Mutating a nanobody against aspartate 1-decarboxylase

The starting design was a nanobody (VHH) of 122 residues, modelled against bacterial aspartate 1-decarboxylase.

Target sequence: MKLEVLKSKIHKAVVTQADLNYEGSLGIDQDLMDKVGLLPYEKILVSNLNNGERLETYVIPAERGSRSFLLNGSAARLGAVGDRIIIMNFAYFDIEDIKKGHKPTVAVLNEVNEIELLK

Starting nanobody: QVQLQESGGGSVQPGGSLTLSCAASGYTDDNVTLGWFRQAPGKENEGVAAILVVVNMTTYADSVKGRFTISRDNAKDTVYLRMNSLKPEDTAIYYCASLRRFSLKVSNVDYWGQGTQVTVSS

Computed backbone of the complex, before any changes:
Amino acid sequence: MKLEVLKSKIHKAVVTQADLNYEGSLGIDQDLMDKVGLLPYEKILVSNLNNGERLETYVIPAERGSRSFLLNGSAARLGAVGDRIIIMNFAYFDIEDIKKGHKPTVAVLNEVNEIELLK
Amino acid sequence: QVQLQESGGGSVQPGGSLTLSCAASGYTDDNVTLGWFRQAPGKENEGVAAILVVVNMTTYADSVKGRFTISRDNAKDTVYLRMNSLKPEDTAIYYCASLRRFSLKVSNVDYWGQGTQVTVSS
């Protein structure tokens, strides 16, 4: 039996761009994606702390070292530059592996999108 | 249309300091990223520093980190590059730029200033 559980989380990221004229996605600095084990095109749930909006979308890589979080396309309707967002990614794990002690990888960001805590 | 005018260039001795200014006009909101780029003789343009204006978030090239500071005067639509501990390799034409995203990549530049010369020599 496989269960869908949290795999990766980025907490309190600052949105750096919101652009309606691009394809719908969330762009994330690829170095930050690597730190939490988030692969291109994975499905994510995004929660906006500033306005309470939630959306499901997919992640695409942004420039490494940019510290960028880009709300693209229709996602740009759900936030603004400067908003703080939570990114959650879920995956299916075998129940036996979960029972052995699965833990998600969580990055907590500061106000300039640097990792303050990685757990 | 965004217009950018640099000032404050000049000659200094190694270890000296210089502050560049960029008067920016023609943009309509604070979602803009403004930055400084430079071109040394015989080299390609490279990003030096950028600021995402709405949140004052900054980034720097590794070669200038700790020596240069980008800042903004909220009242005057002016962006500054304070350059301390200058080295001969900082000699370049410095350009103010606006970018379509928070980045130091030349490919993300929308508008360029005219450039100002900075020379660091004994």
């Amino acid at each position: 039996m496989k269960l869908e559980v949290l795999k990766s989380k980025i907490h309190k990221a600052v949105v750096t761009q919101a652009d309606l004229n691009y394809e719908g996605s969330l762009g994330i600095d690829q170095d930050l994606m690597d730190k939490v084990g988030l692969l291109p095109y994975e499905k994510i749930l995004v929660s906006n702390l500033n306005n309470g909006e939630r959306l499901e979308t997919y992640v695409i890589p942004a420039e490494r070292g940019s510290r960028s979080f880009l709300l693209n396309g229709s996602a740009a309707r759900l936030g603004a530059v400067g908003d703080r967002i939570i990114i959650m990614n879920f995956a299916y794990f075998d129940i036996e592996d979960i029972k052995k002690g699965h833990k998600p990888t969580v990055a907590v960001l500061n106000e300039v999108n640097e990792i303050e805590l990685l757990k | 249309q965004v217009q950018l005018q640099e000032s404050g260039g000049g000659s200094v001795q190694p270890g000296g300091s210089l502050t560049l200014s960029c008067a920016a006009s023609g943009y309509t909101d604070d979602n803009v990223t403004l930055g400084w780029f430079r071109q040394a003789p015989g080299k390609e343009n490279e990003g030096v520093a950028a600021i995402l204006v709405v949140v004052n978030m900054t980034t720097y090239a590794d070669s200038v980190k700790g020596r240069f500071t980008i800042s903004r005067d909220n009242a005057k639509d002016t962006v500054y590059l304070r350059m301390n501990s200058l080295k001969p390799e900082d000699t370049a034409i410095y350009y103010c730029a606006s970018l379509r995203r928070f980045s130091l990549k030349v490919s993300n530049v929308d508008y360029w200033g005219q450039g100002t010369q900075v020379t660091v020599s004994s």

Residues are numbered sequentially along each chain, without an antibody numbering scheme. All structures and outcomes described here were computed, and none was checked by experiment.

The nanobody sat mainly on loops of the target. In its CDR1, Asn31 rested against target Val81. In CDR2, Leu52 and Val54 met the same valine, Leu52 also reached target Thr16, and Met57 lay against target Thr16 and Val112. Nanobody Thr58 made a backbone hydrogen bond to target Arg67. In CDR3, Arg100 and Phe102 made backbone hydrogen bonds to target Gln17 and Ser68 respectively, while Arg101 leaned on target Gln17 and Lys105 on target Glu63.

Each variant was made from, and compared with, the best design up to that point, called the parent. All mutations were in the nanobody.

1. Asp30Lys, Thr58Asn and Phe102Ile together left predicted affinity about the same. Position 30 in CDR1 had no lasting contact with the target with either charge. Asn58 kept the backbone hydrogen bond to target Arg67, as a main-chain interaction can when the side chain changes. Ile102 lost the bond to target Ser68 and only grazed Ser66 and Ser68. The starting design remained the parent.

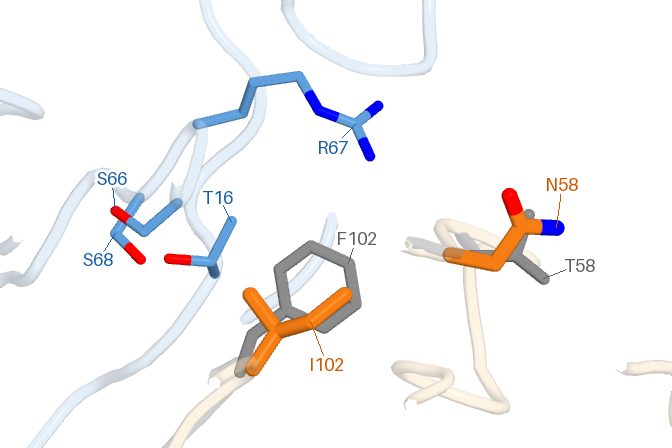
Phe102Ile and Thr58Asn near target Thr16, Ser66, Arg67 and Ser68, with old side chains in gray, new ones in orange and target residues in blue. Dashes in these pictures mark polar contacts in a single prediction; only those that persist from model to model count as bonds in the text.

2. Leu52Phe, Arg101Lys and Phe102Tyr were predicted to weaken binding greatly. The original residues had met target Thr16 and Val81, Gln17, and Ser68 respectively, but the variant could not be placed reliably on the target. A ring at 52 may have been too bulky, although the shorter cation at 101 or the added hydroxyl at 102 could also have been responsible. None was kept.

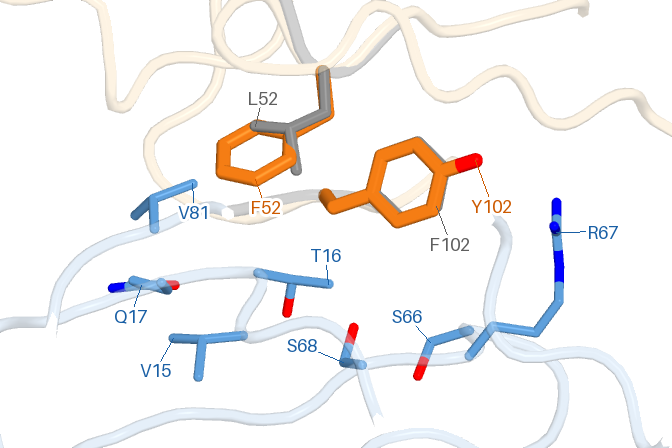
Phe102Tyr and Leu52Phe, laid onto the parent's pose, with target Val15, Thr16, Gln17, Ser66, Arg67, Ser68 and Val81.

3. With Thr59Glu, Arg100Asp and Ser103Tyr, predicted affinity decreased. In the parent, Thr59 had brushed target Arg67, Arg100 had made its backbone bond to Gln17, and Ser103 had lightly touched Glu63. The variant's position was too uncertain to read new contacts. Added negative charge and a large ring near a target glutamate were both plausible liabilities, and the set was dropped.

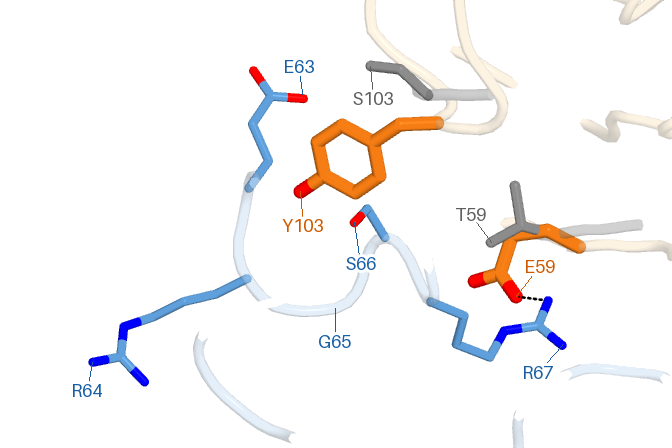
Ser103Tyr and Thr59Glu beside the target stretch from Glu63 to Arg67.

4. Val54Lys, in CDR2, was predicted to strengthen binding. Valine had offered only nonpolar contact with target Val81. Lysine preserved that contact and added a hydrogen bond to the Val81 backbone. The gain probably reflected its two-part side chain, in which methylene groups can lie along a hydrophobic residue while the terminal amine reaches a carbonyl. This variant became the parent.

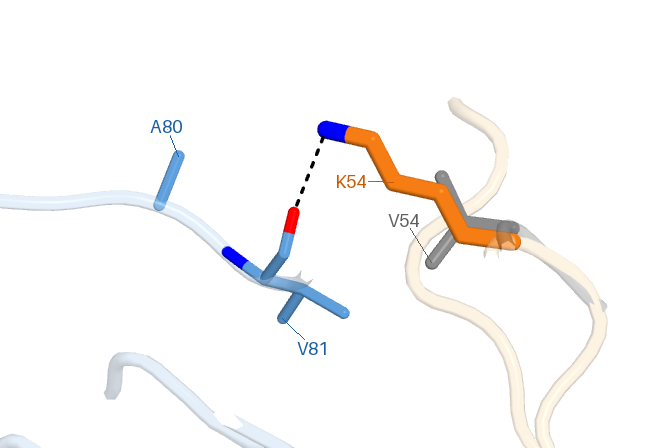
Val54Lys beside target Ala80 and Val81.

5. Arg100Lys made no appreciable difference to predicted affinity. The backbone hydrogen bond to target Gln17 gave way to a glancing contact, while the positive charge stayed. Apparently neither that bond nor the guanidinium group of arginine contributed much here. The parent was unchanged.

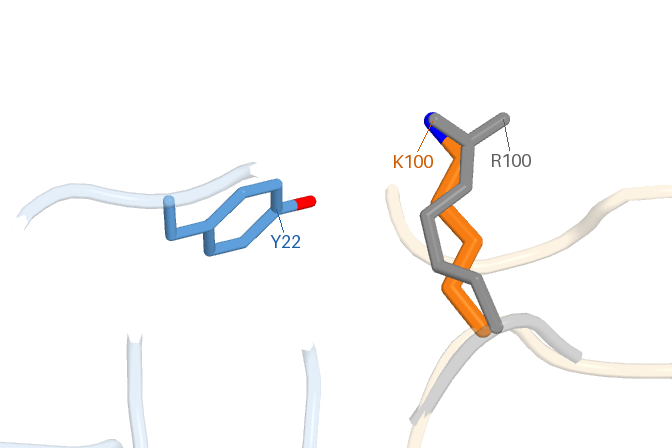
Arg100Lys shown with target Tyr22.

6. Predicted affinity also held level with Thr58Asn alone. Both residues made the backbone hydrogen bond to target Arg67, so exchanging one small polar side chain for another left the interaction intact. The mutation was not carried forward.

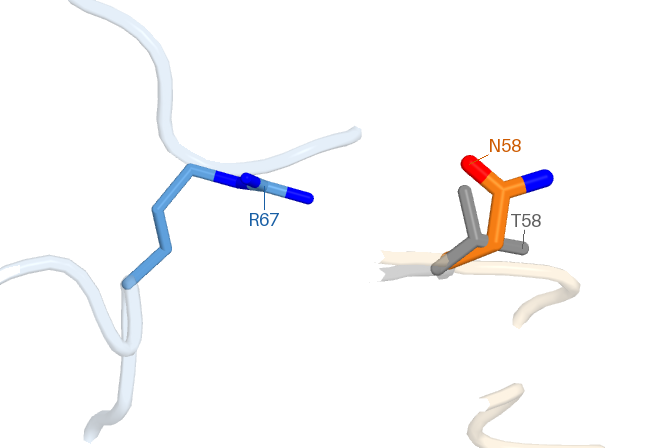
Thr58Asn beside target Arg67.

7. Ser103Arg sharply decreased predicted affinity. In this parent, Ser103 of CDR3 formed a hydrogen bond with target Glu63, and with arginine there the model found no dependable binding arrangement. Arginine might seem a natural partner for glutamate, but a salt bridge needs suitable distance and room. The likely explanation was that a short hydroxyl side chain fitted where a much longer one could not. Serine stayed.

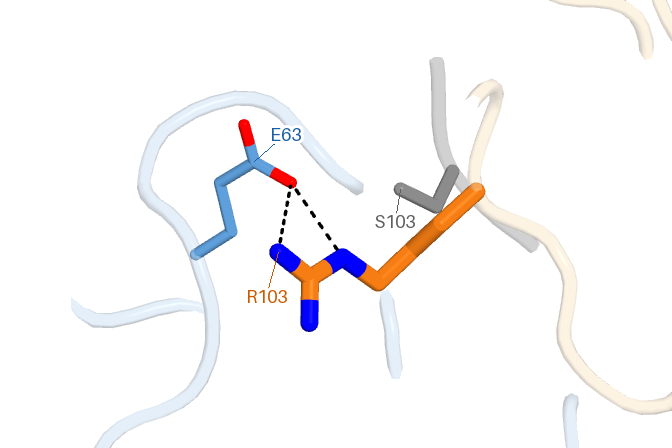
Ser103Arg beside target Glu63.

8. Asn31Arg was predicted to weaken binding severely. The compact, neutral asparagine in CDR1 had rested against target Val81, whereas the arginine variant had no well-defined position on the target. A large charged group may have been hard to accommodate beside that valine, particularly with nanobody Lys54 already contacting it. The parent kept Asn31.

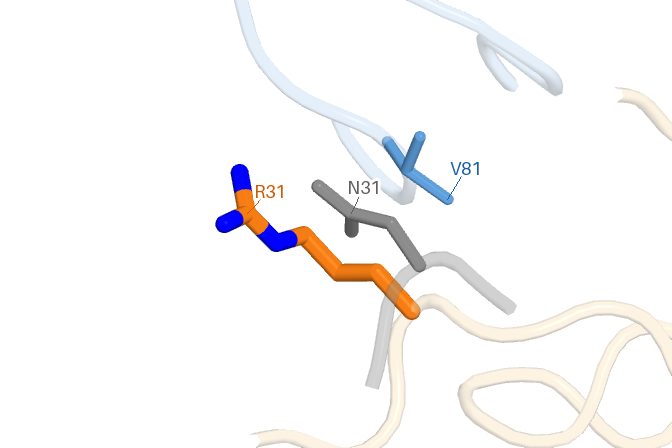
Asn31Arg beside target Val81.

9. Combining Leu52Ile, Thr58Ile and Arg101Asn decreased predicted affinity. Ile52 still met target Thr16 but lost Val81, and Ile58 retained the backbone bond to Arg67. Arg101 had lain against target Tyr22 and formed a hydrogen bond with it, while the shorter Asn101 merely skimmed Gln17. Lost reach at 52 or 101 could account for the result, but the two could not be separated. The variant was set aside.

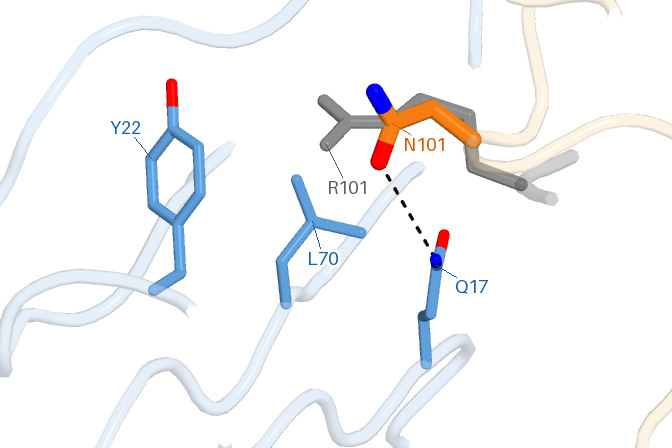
Arg101Asn with target Gln17, Tyr22 and Leu70.

10. Met57Lys caused a large decrease in predicted affinity. In the parent, this CDR2 methionine nestled among target Val14, Thr16, Val112 and Asn113, and the lysine variant could not be docked with any certainty. The two side chains are similarly long and flexible, which pointed to charge as the problem: an ammonium group is costly to strip of water among valines. Methionine was retained.

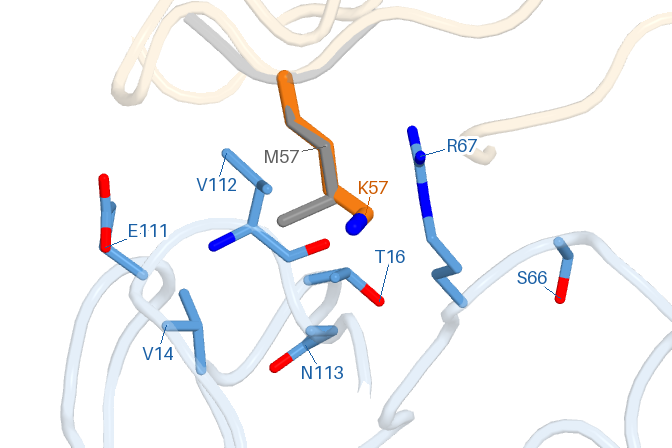
Met57Lys, laid onto the parent's pose, with target Val14, Thr16, Ser66, Arg67, Glu111, Val112 and Asn113.

11. Leu52Phe, Arg100Leu and Phe102Leu were together predicted to make binding much weaker. The parent's contacts at these positions had been with target Thr16 and Val81, Gln17, and Ser66 respectively, and no trustworthy arrangement replaced them. Phe52 had also been present in variant 2, which added to the suspicion that a ring crowded this site, though neither variant isolated it. The parent stood.

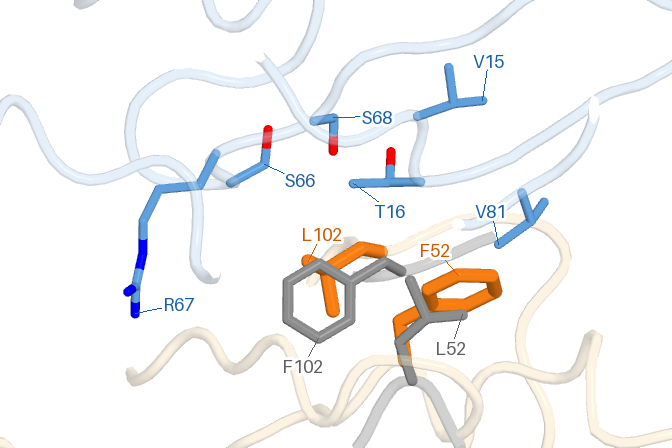
Leu52Phe and Phe102Leu with target Val15, Thr16, Ser66, Arg67, Ser68 and Val81.

12. Phe102His left predicted affinity essentially unchanged. Phenylalanine had lain against target Ser66, while the smaller, more polar histidine only brushed Ser66 and Ser68. Nearby, nanobody Met57 gained contact with target Arg67 and lost Val14. A large hydrophobic ring therefore seemed dispensable at 102, but histidine offered no advantage and was not adopted.

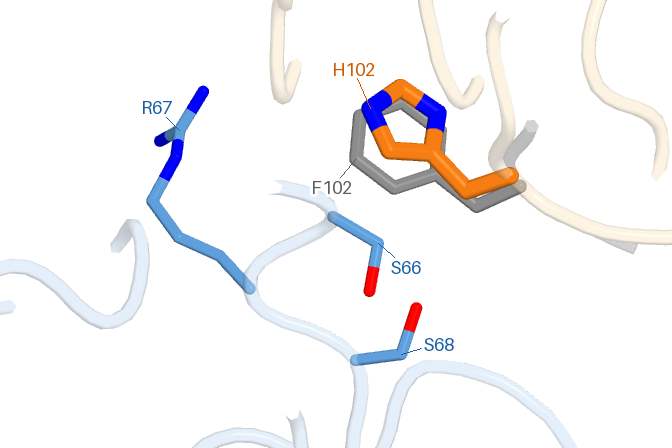
Phe102His beside target Ser66, Arg67 and Ser68.

13. Predicted affinity increased with Met57Ile, Arg100Lys and Phe102Ile. Ile57 kept target Val14, Val112 and Asn113 and exchanged Thr16 for Arg67. Lys100 held the backbone bond to Gln17, and Ile102 lightly touched Ser66 and Ser68. Elsewhere, nanobody Thr59 gained a hydrogen bond to the target Gly65 backbone and contact with Ser66, Arg101 gained a hydrogen bond to Gln17, and Lys54 lost its close contact with Val81. A branched hydrophobic residue plausibly suited the valines around position 57, but no variant tested Ile57 alone. All three mutations entered the new parent.

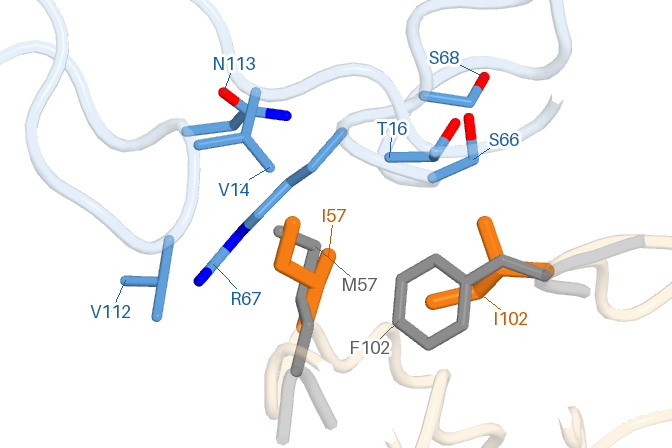
Met57Ile and Phe102Ile with target Val14, Thr16, Ser66, Arg67, Ser68, Val112 and Asn113.

14. Asn56Gly, Thr58Asn and Lys105Arg were predicted to weaken binding. Position 56 only grazed target Val112, before and after. Thr58 had been in slight contact with Gly65 and Arg67, whereas Asn58 bonded to Arg67 through both backbone and side chain. Arg105 stayed against Glu63 and added a salt bridge. These extra polar contacts did not explain the decrease, although glycine may have loosened CDR2. The mutations were not kept.

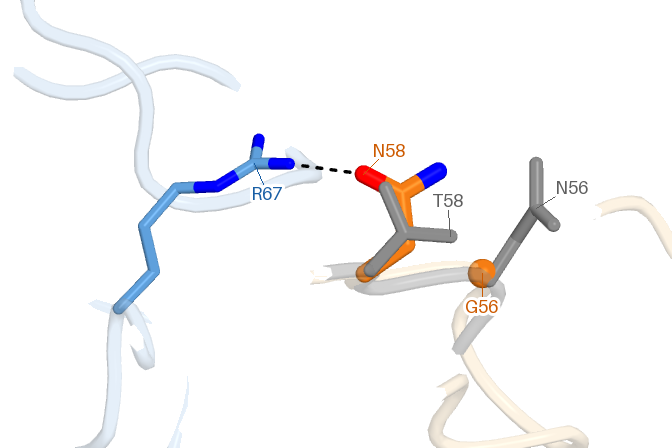
Thr58Asn and Asn56Gly shown with target Arg67.

15. Lys105Tyr neither raised nor lowered predicted affinity noticeably. The tyrosine lay against target Glu63, as the lysine had. Since a neutral ring served about as well as a cation, this CDR3 position seemed to supply contact surface more than charge pairing. The parent kept its lysine.

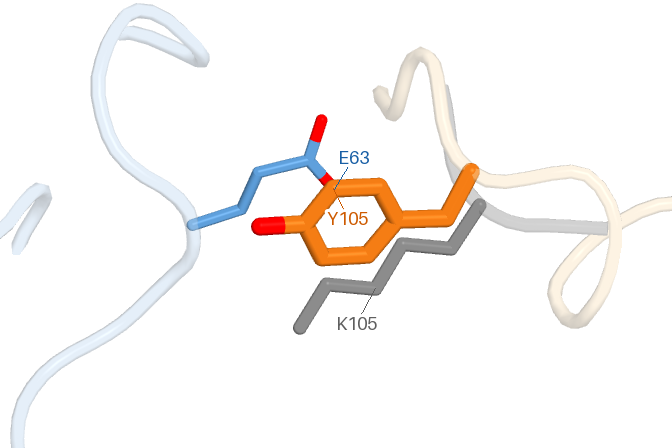
Lys105Tyr beside target Glu63.

16. Predicted affinity decreased steeply with Ile57Val, Arg101Glu and Lys105Arg. The model no longer settled on a clear binding position. Valine would fill less of the space that Ile57 occupied among target Val14, Arg67, Val112 and Asn113. Glutamate at 101 reversed the charge and removed the group that had donated a hydrogen bond to Gln17. Either seemed a likelier cause than the conservative change beside Glu63, and the variant was discarded.

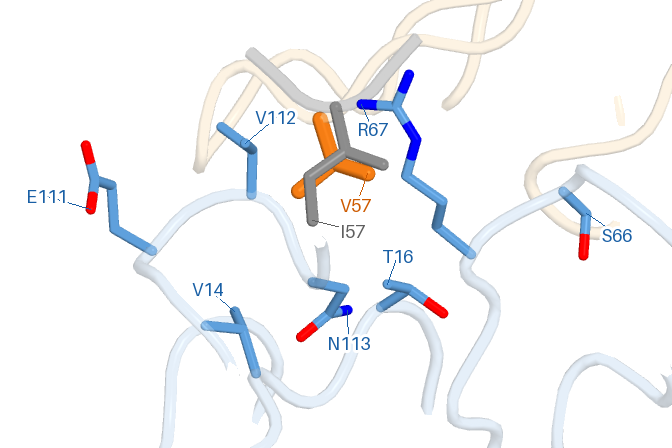
Ile57Val with target Val14, Thr16, Ser66, Arg67, Glu111, Val112 and Asn113.

17. Leu99Ala, Lys105Arg and Ser107Glu, all in CDR3, were predicted to strengthen binding. Positions 99 and 107 had no persistent target contact before or after, and Arg105 rested on Glu63 much as lysine had, without the salt bridge of variant 14. Nanobody Lys54 regained close contact with target Val81, while Lys100 lost its backbone bond to Gln17. The contacts gave no clear reason for the gain, which may have involved the shape of the loop. The three mutations were carried forward together.

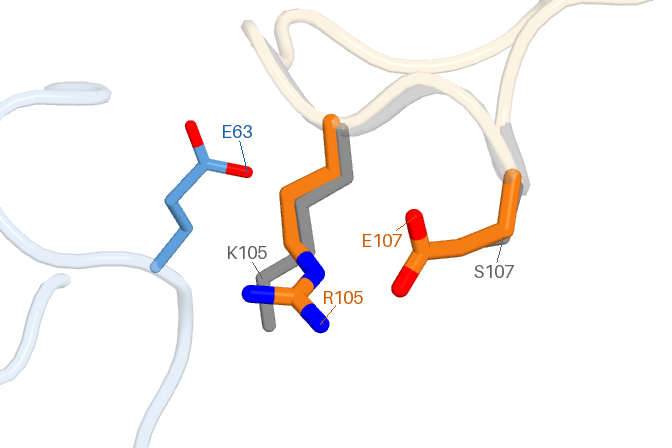
Lys105Arg and Ser107Glu shown with target Glu63.

18. Thr58Phe, Lys100Ser and Ser103Thr decreased predicted affinity. Positions 58 and 100 still only skimmed target Arg67 and Gln17 respectively, and Thr103 preserved the hydrogen bond to Glu63. The contacts were thus too similar to explain the loss. An exposed ring at 58, the missing charge at 100 or an extra methyl at 103 might each have contributed. The parent was retained.

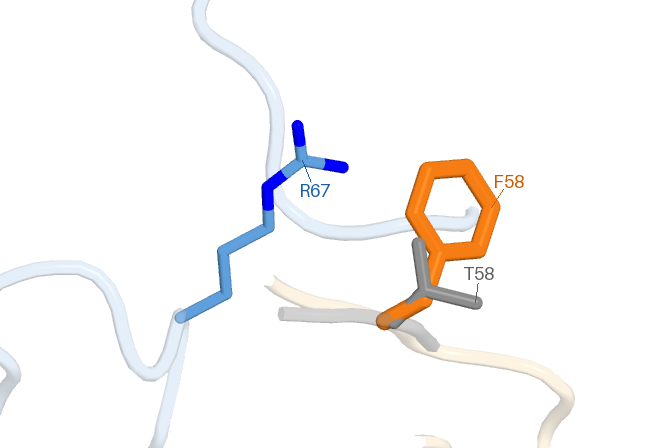
Thr58Phe beside target Arg67.

The best design was variant 17, which carried Val54Lys, Met57Ile, Leu99Ala, Arg100Lys, Phe102Ile, Lys105Arg and Ser107Glu. It was predicted to bind far more strongly than the starting design, although its modelled interface was only moderately certain.

Final nanobody: QVQLQESGGGSVQPGGSLTLSCAASGYTDDNVTLGWFRQAPGKENEGVAAILVKVNITTYADSVKGRFTISRDNAKDTVYLRMNSLKPEDTAIYYCASAKRISLRVENVDYWGQGTQVTVSS

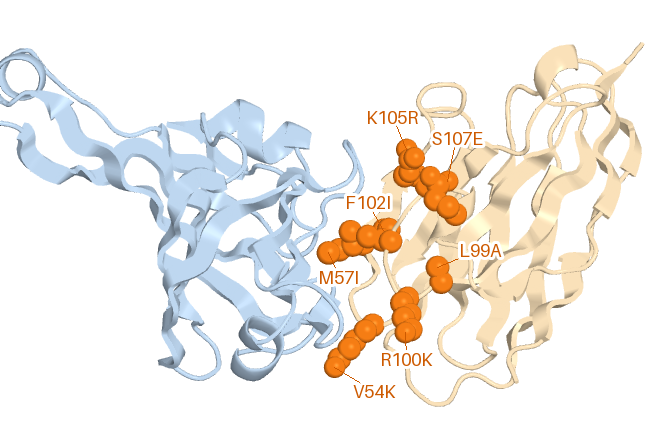
The whole final complex, with the target in pale blue, the nanobody in pale orange and side chains that differ from the start as orange spheres.

Taken together, the predictions favored an uncharged, hydrophobic side chain at nanobody position 57, among target Val14, Arg67, Val112 and Asn113, with nanobody Val55 also covering Val14. Isoleucine occupied position 57 in the best design, and lysine was strongly disfavored there. At target Val81 they favored lysine at 54, able to offer both nonpolar contact and a hydrogen bond, and the compact asparagine over arginine at 31. Leucine at 52 met target Thr16, and Thr59 bonded to the target Gly65 backbone.

In CDR3, the predictions favored Arg101, long enough to reach target Gln17 and Tyr22, and a small hydrogen-bonding serine at 103 facing target Glu63. That glutamate also engaged the backbone of nanobody Leu104 and the side chain at 105, where lysine, tyrosine and arginine could all make contact. Positions 58, 100 and 102 tolerated conservative changes.

The clearest things to avoid, on these predictions, were arginine at 31 or 103 and lysine at 57. Phenylalanine at 52 and replacements of Arg101 also looked unfavorable, though they were seen only alongside other mutations. Overall, the models favored side chains matched in size and polarity to their surroundings, and a nearby opposite charge was not enough to justify a larger residue.